Designing a minibinder against D-alanine--poly(phosphoribitol) ligase subunit 2

The target is bacterial D-alanine--poly(phosphoribitol) ligase subunit 2: MEKVRDFVTEYIQREYTISEQMDIMELNYIETGYIDSLGLVQFIATIEDEFAIEFTEDELENPDIKVVGKLIHLIEKKIDGREM

The starting design is an 88-residue minibinder: SNRKRRMLILRARNDLEKLKEAEERIKKLNPEAEVIFVEEKDPNFIRIEVIYYAESDAEEFKFLRRVVSLMKEIFGEFELIKLKSLPN

Predicted starting complex, target first:
């Protein structure tokens, strides 16, 4: 949890300006306009490389991937599934 | 039409055979795409401009992800520089 959470939240905070008052775990980082389509491709590729996972198209089409906390959960699920 | 015109800017090694393969595969993914090669100051590298239309964010994301994938397969390493909106 903490390793994935730190990586994802630090990436978003570093690459984009967000309010410190906002609950980042509930942030929809796509609908706020913080990230464009190319930025999203780079973000996903960076995650895949960092954690040695690969998202499927179905996973990327799921609206849950747009929300930081739900994205973190999916990453953790993918990591756990790989290690089994 | 309400389509948005986009330009994806990439940078890769200036390898003619690999550039031809990349152009072919990009146009297979999107037959309306235009691929333009622009010479840079360092002749070992070349700028690749991919001009395409985006009808939705979801379709654009799929296209861009597939372009990144084929670029990795062909060149190994390359740079994603910028995505621009263009006037129609």
């Amino acid at each position: 949890m903490e390793k994935v959470r730190d990586f994802v939240t630090e990436y978003i905070q570093r690459e984009y300006t967000i309010s410190e008052q906002m609950d980042i775990m509930e942030l929809n980082y796509i609908e706020t306009g913080y990230i464009d389509s190319l930025g999203l491709v780079q973000f996903i590729a960076t995650i895949e490389d960092e954690f040695a996972i690969e998202f499927t198209e179905d996973e990327l089409e799921n609206p849950d991937i747009k929300v930081v906390g739900k994205l973190i959960h999916l990453i953790e699920k993918k990591i756990d599934g790989r290690e089994m | 039409s309400n389509r948005k015109r986009r330009m994806l800017i990439l940078r890769a090694r200036n390898d003619l055979e690999k550039l031809k393969e990349a152009e072919e595969r990009i146009k297979k993914l999107n037959p309306e795409a235009e691929v333009i090669f622009v010479e840079e100051k360092d002749p070992n590298f070349i700028r690749i401009e991919v001009i395409y239309y985006a009808e939705s964010d979801a379709e654009e994301f799929k296209f861009l992800r597939r372009v990144v994938s084929l670029m990795k397969e062909i060149f190994g390493e390359f740079e994603l520089i910028k995505l621009k909106s263009l006037p129609n």

The site centers on the target's helical residues S37, L38, L40, V41 and Q42, with L60 and the acidic E48, E57 and E61 nearby. The binder meets it mainly through its second helix, while its L8, L80 and L83 gather around target L38. All structures here are models, and every verdict rests on computed interface quality rather than measured affinity. Each variant is compared with the parent, the best design so far. Changes always name binder residues.

What happens with D57N, E60F, L80K and K82L?

Result: The combination is predicted to be strongly deleterious, with no reliable pose. In the parent, binder E60 hydrogen-bonds to target S37 and binder L80 rests against target L38 and Q42, while the other two positions only graze the surface. Phenylalanine cannot make that hydrogen bond, which may contribute.

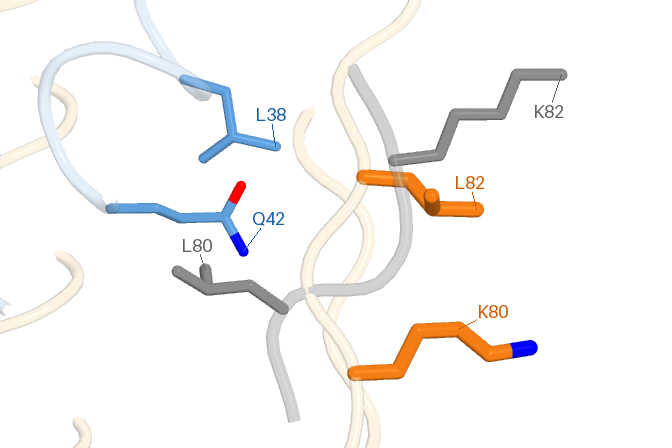
L80K and K82L overlaid on the parent's pose near target L38 and Q42, with old side chains gray, new ones orange and target residues blue. These views use one predicted model apiece and draw its polar contacts as dashes; the description keeps to bonds found in a majority of the models.

How do D57E and L83F fare?

Result: They are computed to be unfavorable. Binder F83 keeps the leucine's contact with target L38 and reaches D36, but binder E57 makes no lasting contact, and binder E60 loses its hydrogen bond to target S37. That loss may outweigh the ring's extra packing.

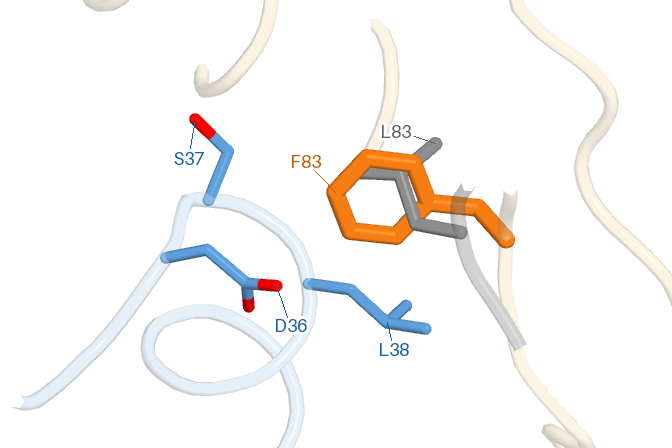
L83F beside target D36, S37 and L38.

What do R65E and V68I do?

Result: This variant is predicted to bind more weakly, in a different pose. Binder R65 had formed a salt bridge with target E48, hydrogen-bonded to the F55 backbone and packed against L60. The glutamate lies against target L38 instead, and binder I68 loses the valine's contact with target V41. Repulsion from target E48 plausibly drives the move.

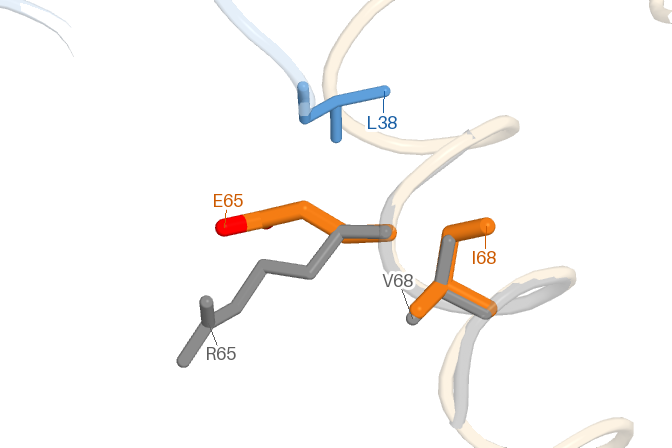
R65E and V68I with target L38, the old binder overlaid on the new pose.

What about D57W, A58D, E60D and S69R?

Result: The set is computed to be favorable and becomes the parent. Where the aspartate only brushed target S37, binder W57 spreads across target I30, D36, S37 and L40. Binder D58 and R69, at previously unengaged positions, form salt bridges with target K66 and E54 respectively, and binder D60 retains the hydrogen bond to target S37. Broader packing and complementary charges could both help.

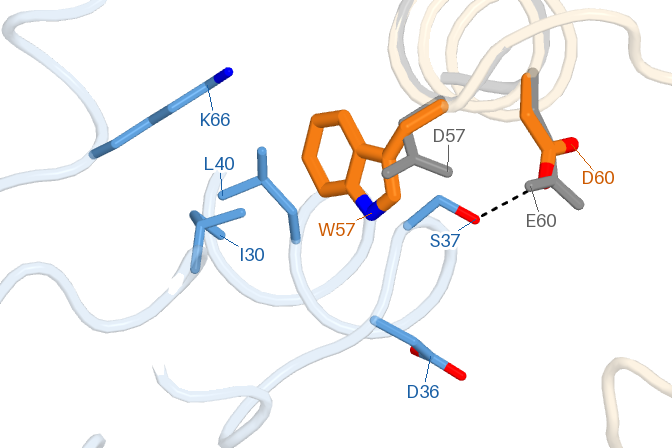
D57W and E60D with target I30, D36, S37, L40 and K66.

What follows from W57D and K62E?

Result: Much weaker binding is predicted. The tryptophan's packing disappears, and binder D60 loses hold of target S37. Binder K62 had paired with target E61, whereas its replacement puts a negative charge near target E57. Lost packing and repulsion probably compound each other.

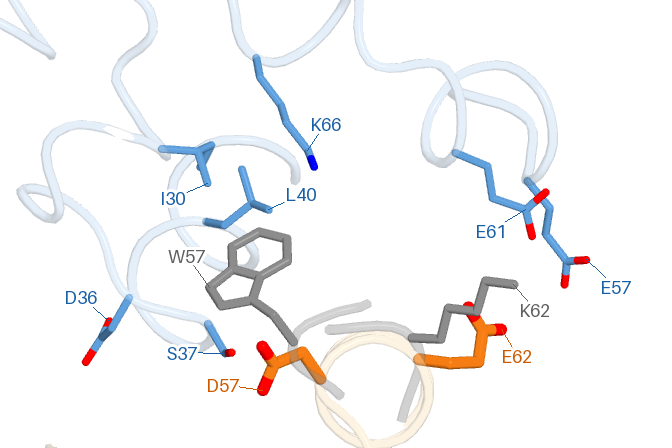
W57D and K62E with target I30, L40, E57 and E61.

How does the design respond to F61K and K62I?

Result: The pair is predicted to be deleterious. Binder F61 had nestled against target L40, V41 and L60, while the lysine only hydrogen-bonds to that L60's backbone. Binder I62 touches target E57 but cannot keep the salt bridge to E61. Each new side chain seems mismatched to its surroundings.

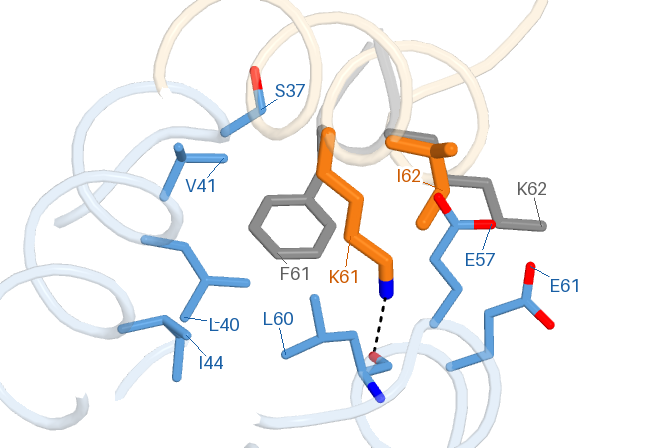
F61K and K62I with target L40, V41, E57, L60 and E61.

What comes of D60N, F61L, R65N and K82S?

Result: These are computed to be highly unfavorable, and the complex cannot be modelled with confidence. Three changes alter residues that gripped target S37, the nonpolar L40 patch and E48. Asparagine lacks the reach and charge of binder R65, though blame cannot be assigned to one change.

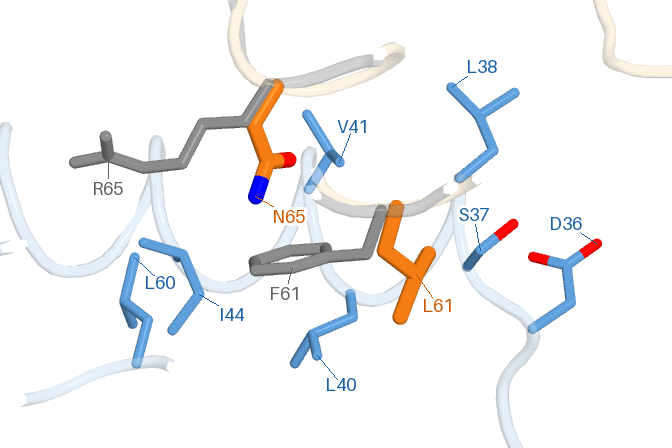
R65N and F61L overlaid on the parent's pose near target L40, V41 and L60.

What is the effect of L80F and L83V?

Result: A strongly deleterious effect is predicted, without a dependable pose. Both binder leucines had touched target L38. The replacements remain nonpolar, so shape may matter here, but the contacts do not explain so large a drop.

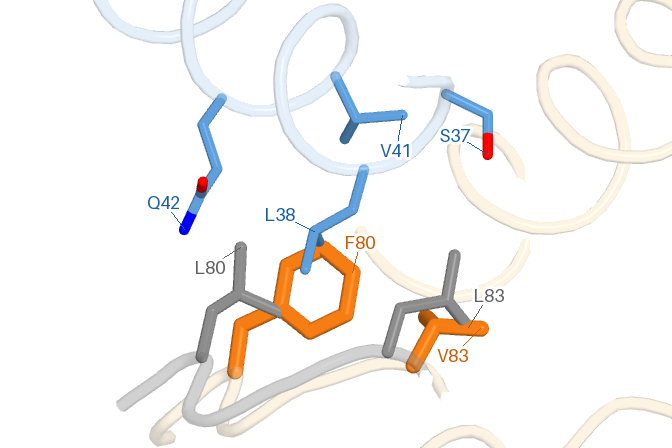
L80F and L83V with target S37, L38, V41 and Q42.

How do F61D and L80I turn out?

Result: The variant is predicted to bind far more weakly and has no trustworthy pose. Isoleucine resembles the leucine that lay against target L38 and Q42. Aspartate is the likelier culprit, since it replaces a ring on target L40, V41 and L60 with a charge that is costly to bury.

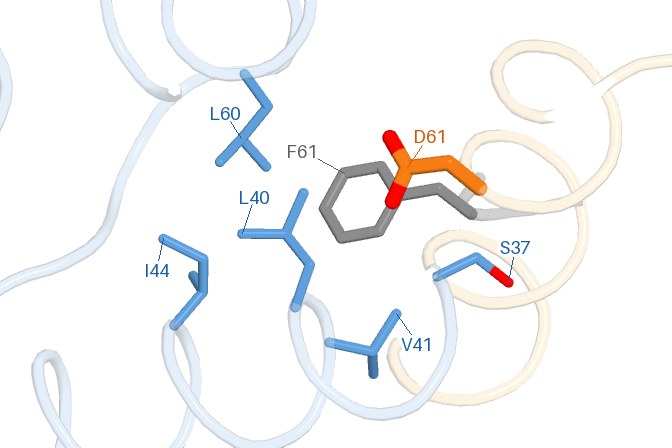
F61D beside target L40, V41 and L60.

What happens with R65E and R66P?

Result: The changes are computed to be unfavorable, and the binder again docks differently. The arginines' salt bridges to target E48 and E57 vanish, leaving binder E65 grazing target L38 and binder P66 without a partner. Proline may also distort the helix.

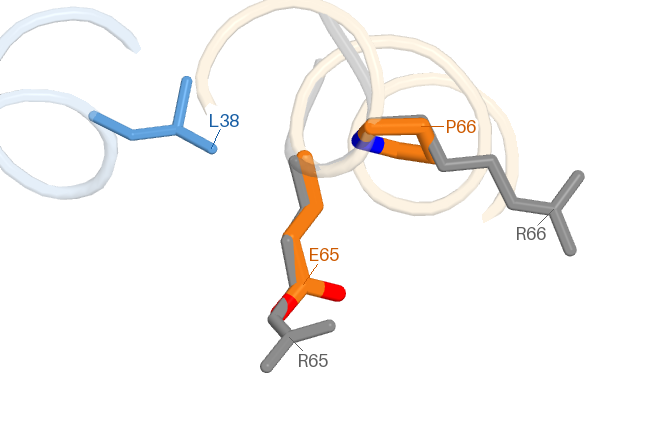
R65E and R66P with target L38, the old binder overlaid on the new pose.

What do W57D and F61D do together?

Result: They are predicted to be severely deleterious, and no convincing pose emerges. The two binder rings had covered a surface spanning target I30, L40, V41 and L60, which short, charged aspartates are ill suited to bury.

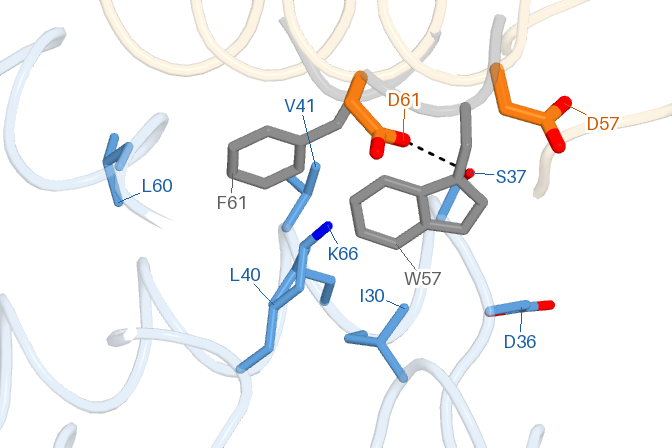
F61D and W57D with target I30, L40, V41 and L60.

How about L64N and R65K?

Result: Weaker binding is predicted. Binder L64 had packed against target S37 and L38, but asparagine only skims S37 and V41. Binder K65 keeps the salt bridge to target E48, while binder R69 takes over the hydrogen bond to the target's F55 backbone and gives up target E54. Preserving the positive charge apparently does not suffice in this pairing.

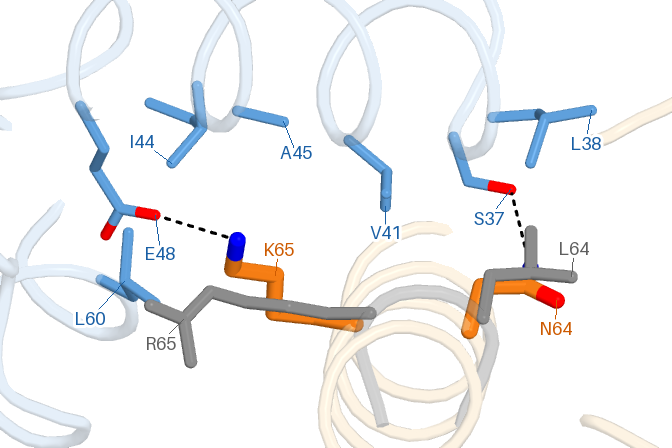
R65K and L64N with target S37, L38, V41, E48 and L60.

What results from D60E, F61W, L80I and L83I?

Result: The set is predicted to be neutral, so the parent stays. Binder E60 and both isoleucines keep their predecessors' contacts. Binder W61 adds packing on target I65 and a hydrogen bond to the target's L60 backbone. However, binder L8 leaves target L38, and binder R65 trades target E48 for E57 and E61. Gains and losses seem to cancel.

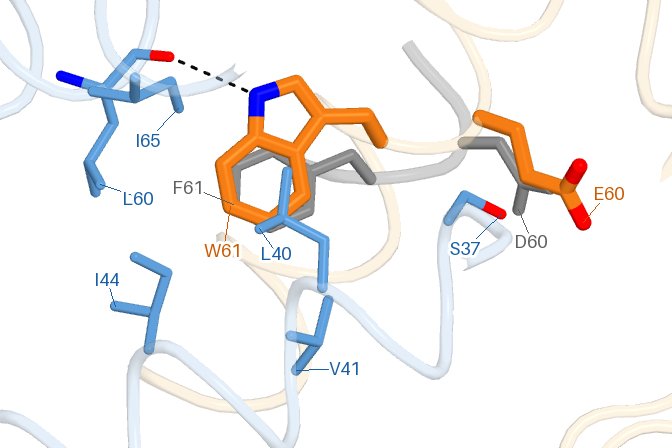
F61W and D60E with target S37, L40, V41, L60 and I65.

How do W57E, D60V, F61D and R66K fare?

Result: The outcome is computed to be very unfavorable, with no settled pose. Acids replace both packing rings, and valine cannot hydrogen-bond through its side chain to target S37. Lysine at least retains the charge that paired with target E57.

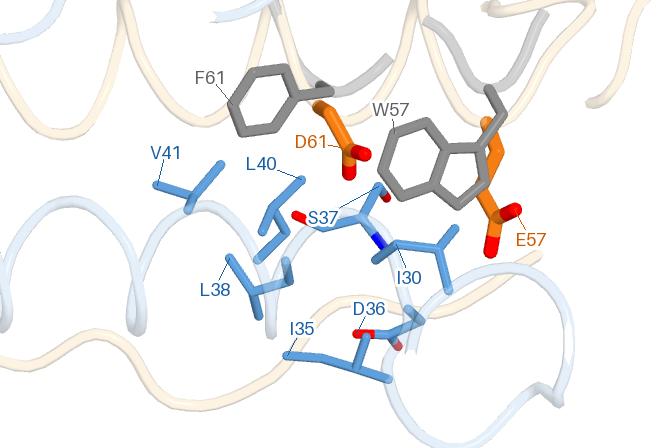
W57E and F61D overlaid on the parent's pose near target I30, S37, L40 and V41.

What about W57E and F61D alone?

Result: This variant too is predicted to bind much more weakly and lacks a reliable pose. The two acids are thus enough for a steep decline, presumably because the surface around target L40 loses its nonpolar cover.

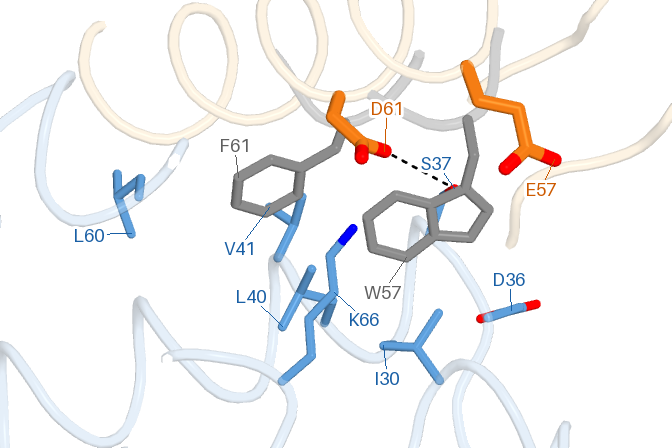
F61D and W57E with target I30, L40, V41 and L60.

What follows from S56D and F61V?

Result: The pair is predicted to be strongly beneficial and is carried forward. Binder V61 touches target S37 and L40, giving up the ring's contacts with V41 and L60. Binder D58 and K62 gain packing against target E61 and E57 respectively, so the smaller side chain may let the helix seat better. Loop position 56 makes no steady contact before or after, but an indirect contribution remains possible.

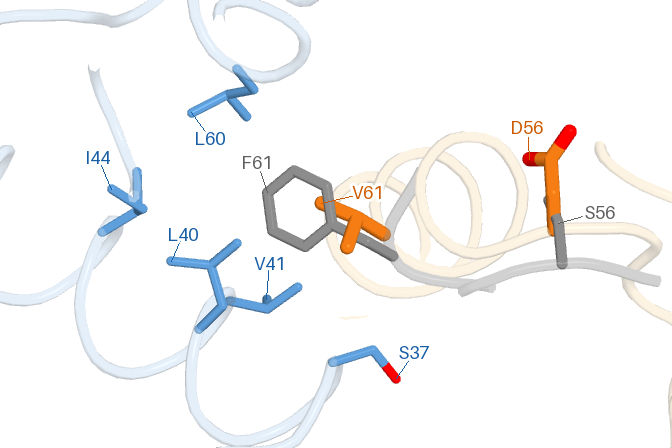
F61V and S56D with target S37, L40, V41 and L60.

What do A54V and L80D do?

Result: Tighter binding is predicted, making this the new parent. Neither new side chain holds a steady contact with the target. Binder position 80 releases target L38 and Q42, and binder I81 now packs against that L38. The loop may have rearranged usefully, though the contacts leave the gain largely unexplained.

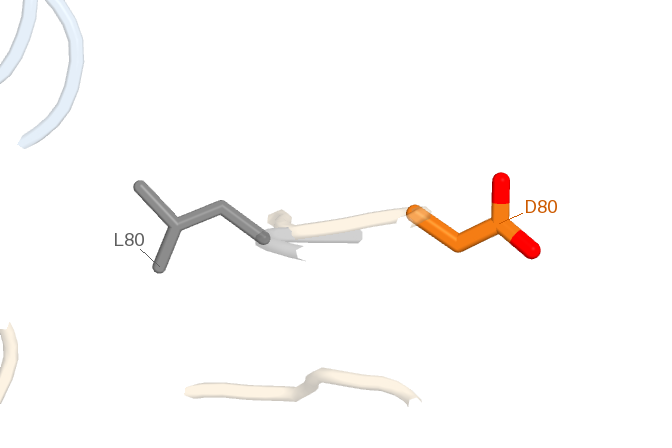
L80D, with the old binder overlaid on the new pose and no target residue close enough to draw.

How does the design respond to V61W and L83M?

Result: The changes are computed to be unfavorable. Binder W61 reaches target L40, V41, L60 and I65, and binder M83 keeps the leucine's contact with target L38. Yet binder L8 slips off target L38, and binder D60 stops packing against target S37. The bulky ring may gain its contacts at the expense of the overall fit.

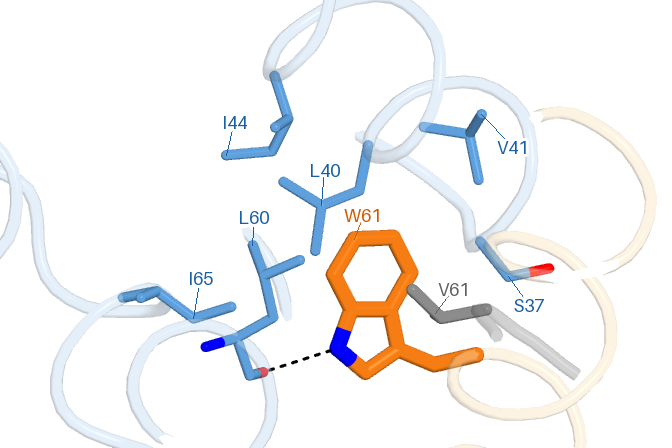
V61W beside target L40, V41, L60 and I65.

What comes of R65L, R69S, K72Q and L83M?

Result: A strongly deleterious effect is predicted. Binder L65 retains only packing on target V41, and binder S69 loses salt bridges to target E48 and E54. Binder Q72 drops a marginal contact with target D49, while binder M83 still meets target L38. Stripping positive charges from opposite this acidic patch is the likeliest cause.

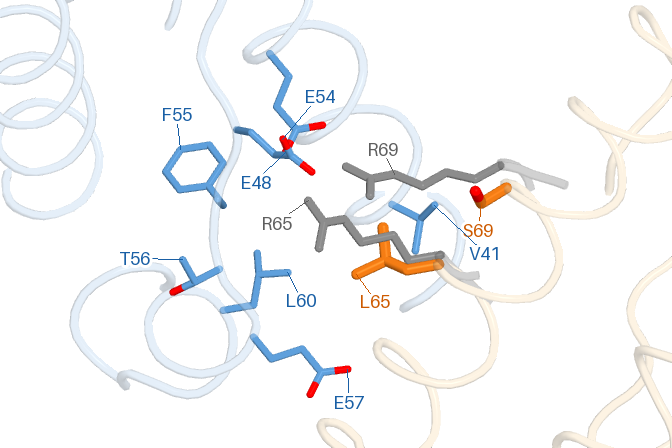
R65L and R69S with target V41, E48, E54, F55 and L60.

The best design overall carries A54V, S56D, D57W, A58D, E60D, F61V, S69R and L80D. It has a confidently modelled interface and is predicted to bind far more tightly than the start: SNRKRRMLILRARNDLEKLKEAEERIKKLNPEAEVIFVEEKDPNFIRIEVIYYVEDWDEDVKFLRRVVRLMKEIFGEFEDIKLKSLPN

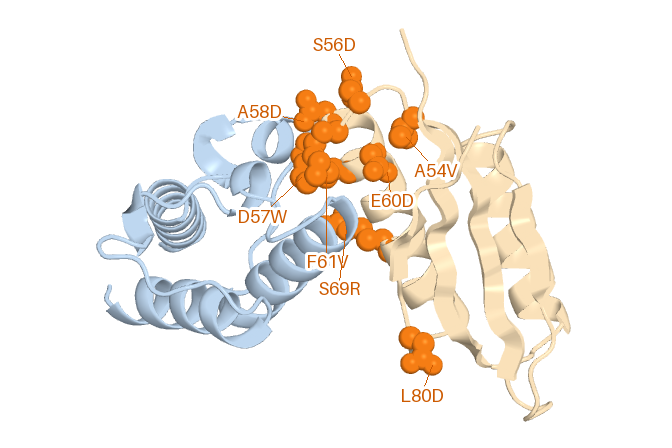
The final complex, with the target pale blue, the binder pale orange and side chains that differ from the start as orange spheres.

The predictions favor a binder helix with a nonpolar center and positive charges facing the target's acids, although no change was tested singly. They favor tryptophan at binder position 57 over target I30 and L40, a compact valine at 61, and an acid at 60 to hydrogen-bond to target S37. Binder L8, L64, I81 and L83 surround target L38, and binder V68 covers target V41. Binder R65 and R69 pair with target E48, R69 also reaching E54, while binder K62 and R66 meet target E61 and E57 respectively.

The predictions argue against charges at binder position 61, swapping W57 for an acid, and removing or reversing the positive charges along the helix. Extra bulk is no sure gain, since the preferred design makes fewer contacts at position 61 than the start does.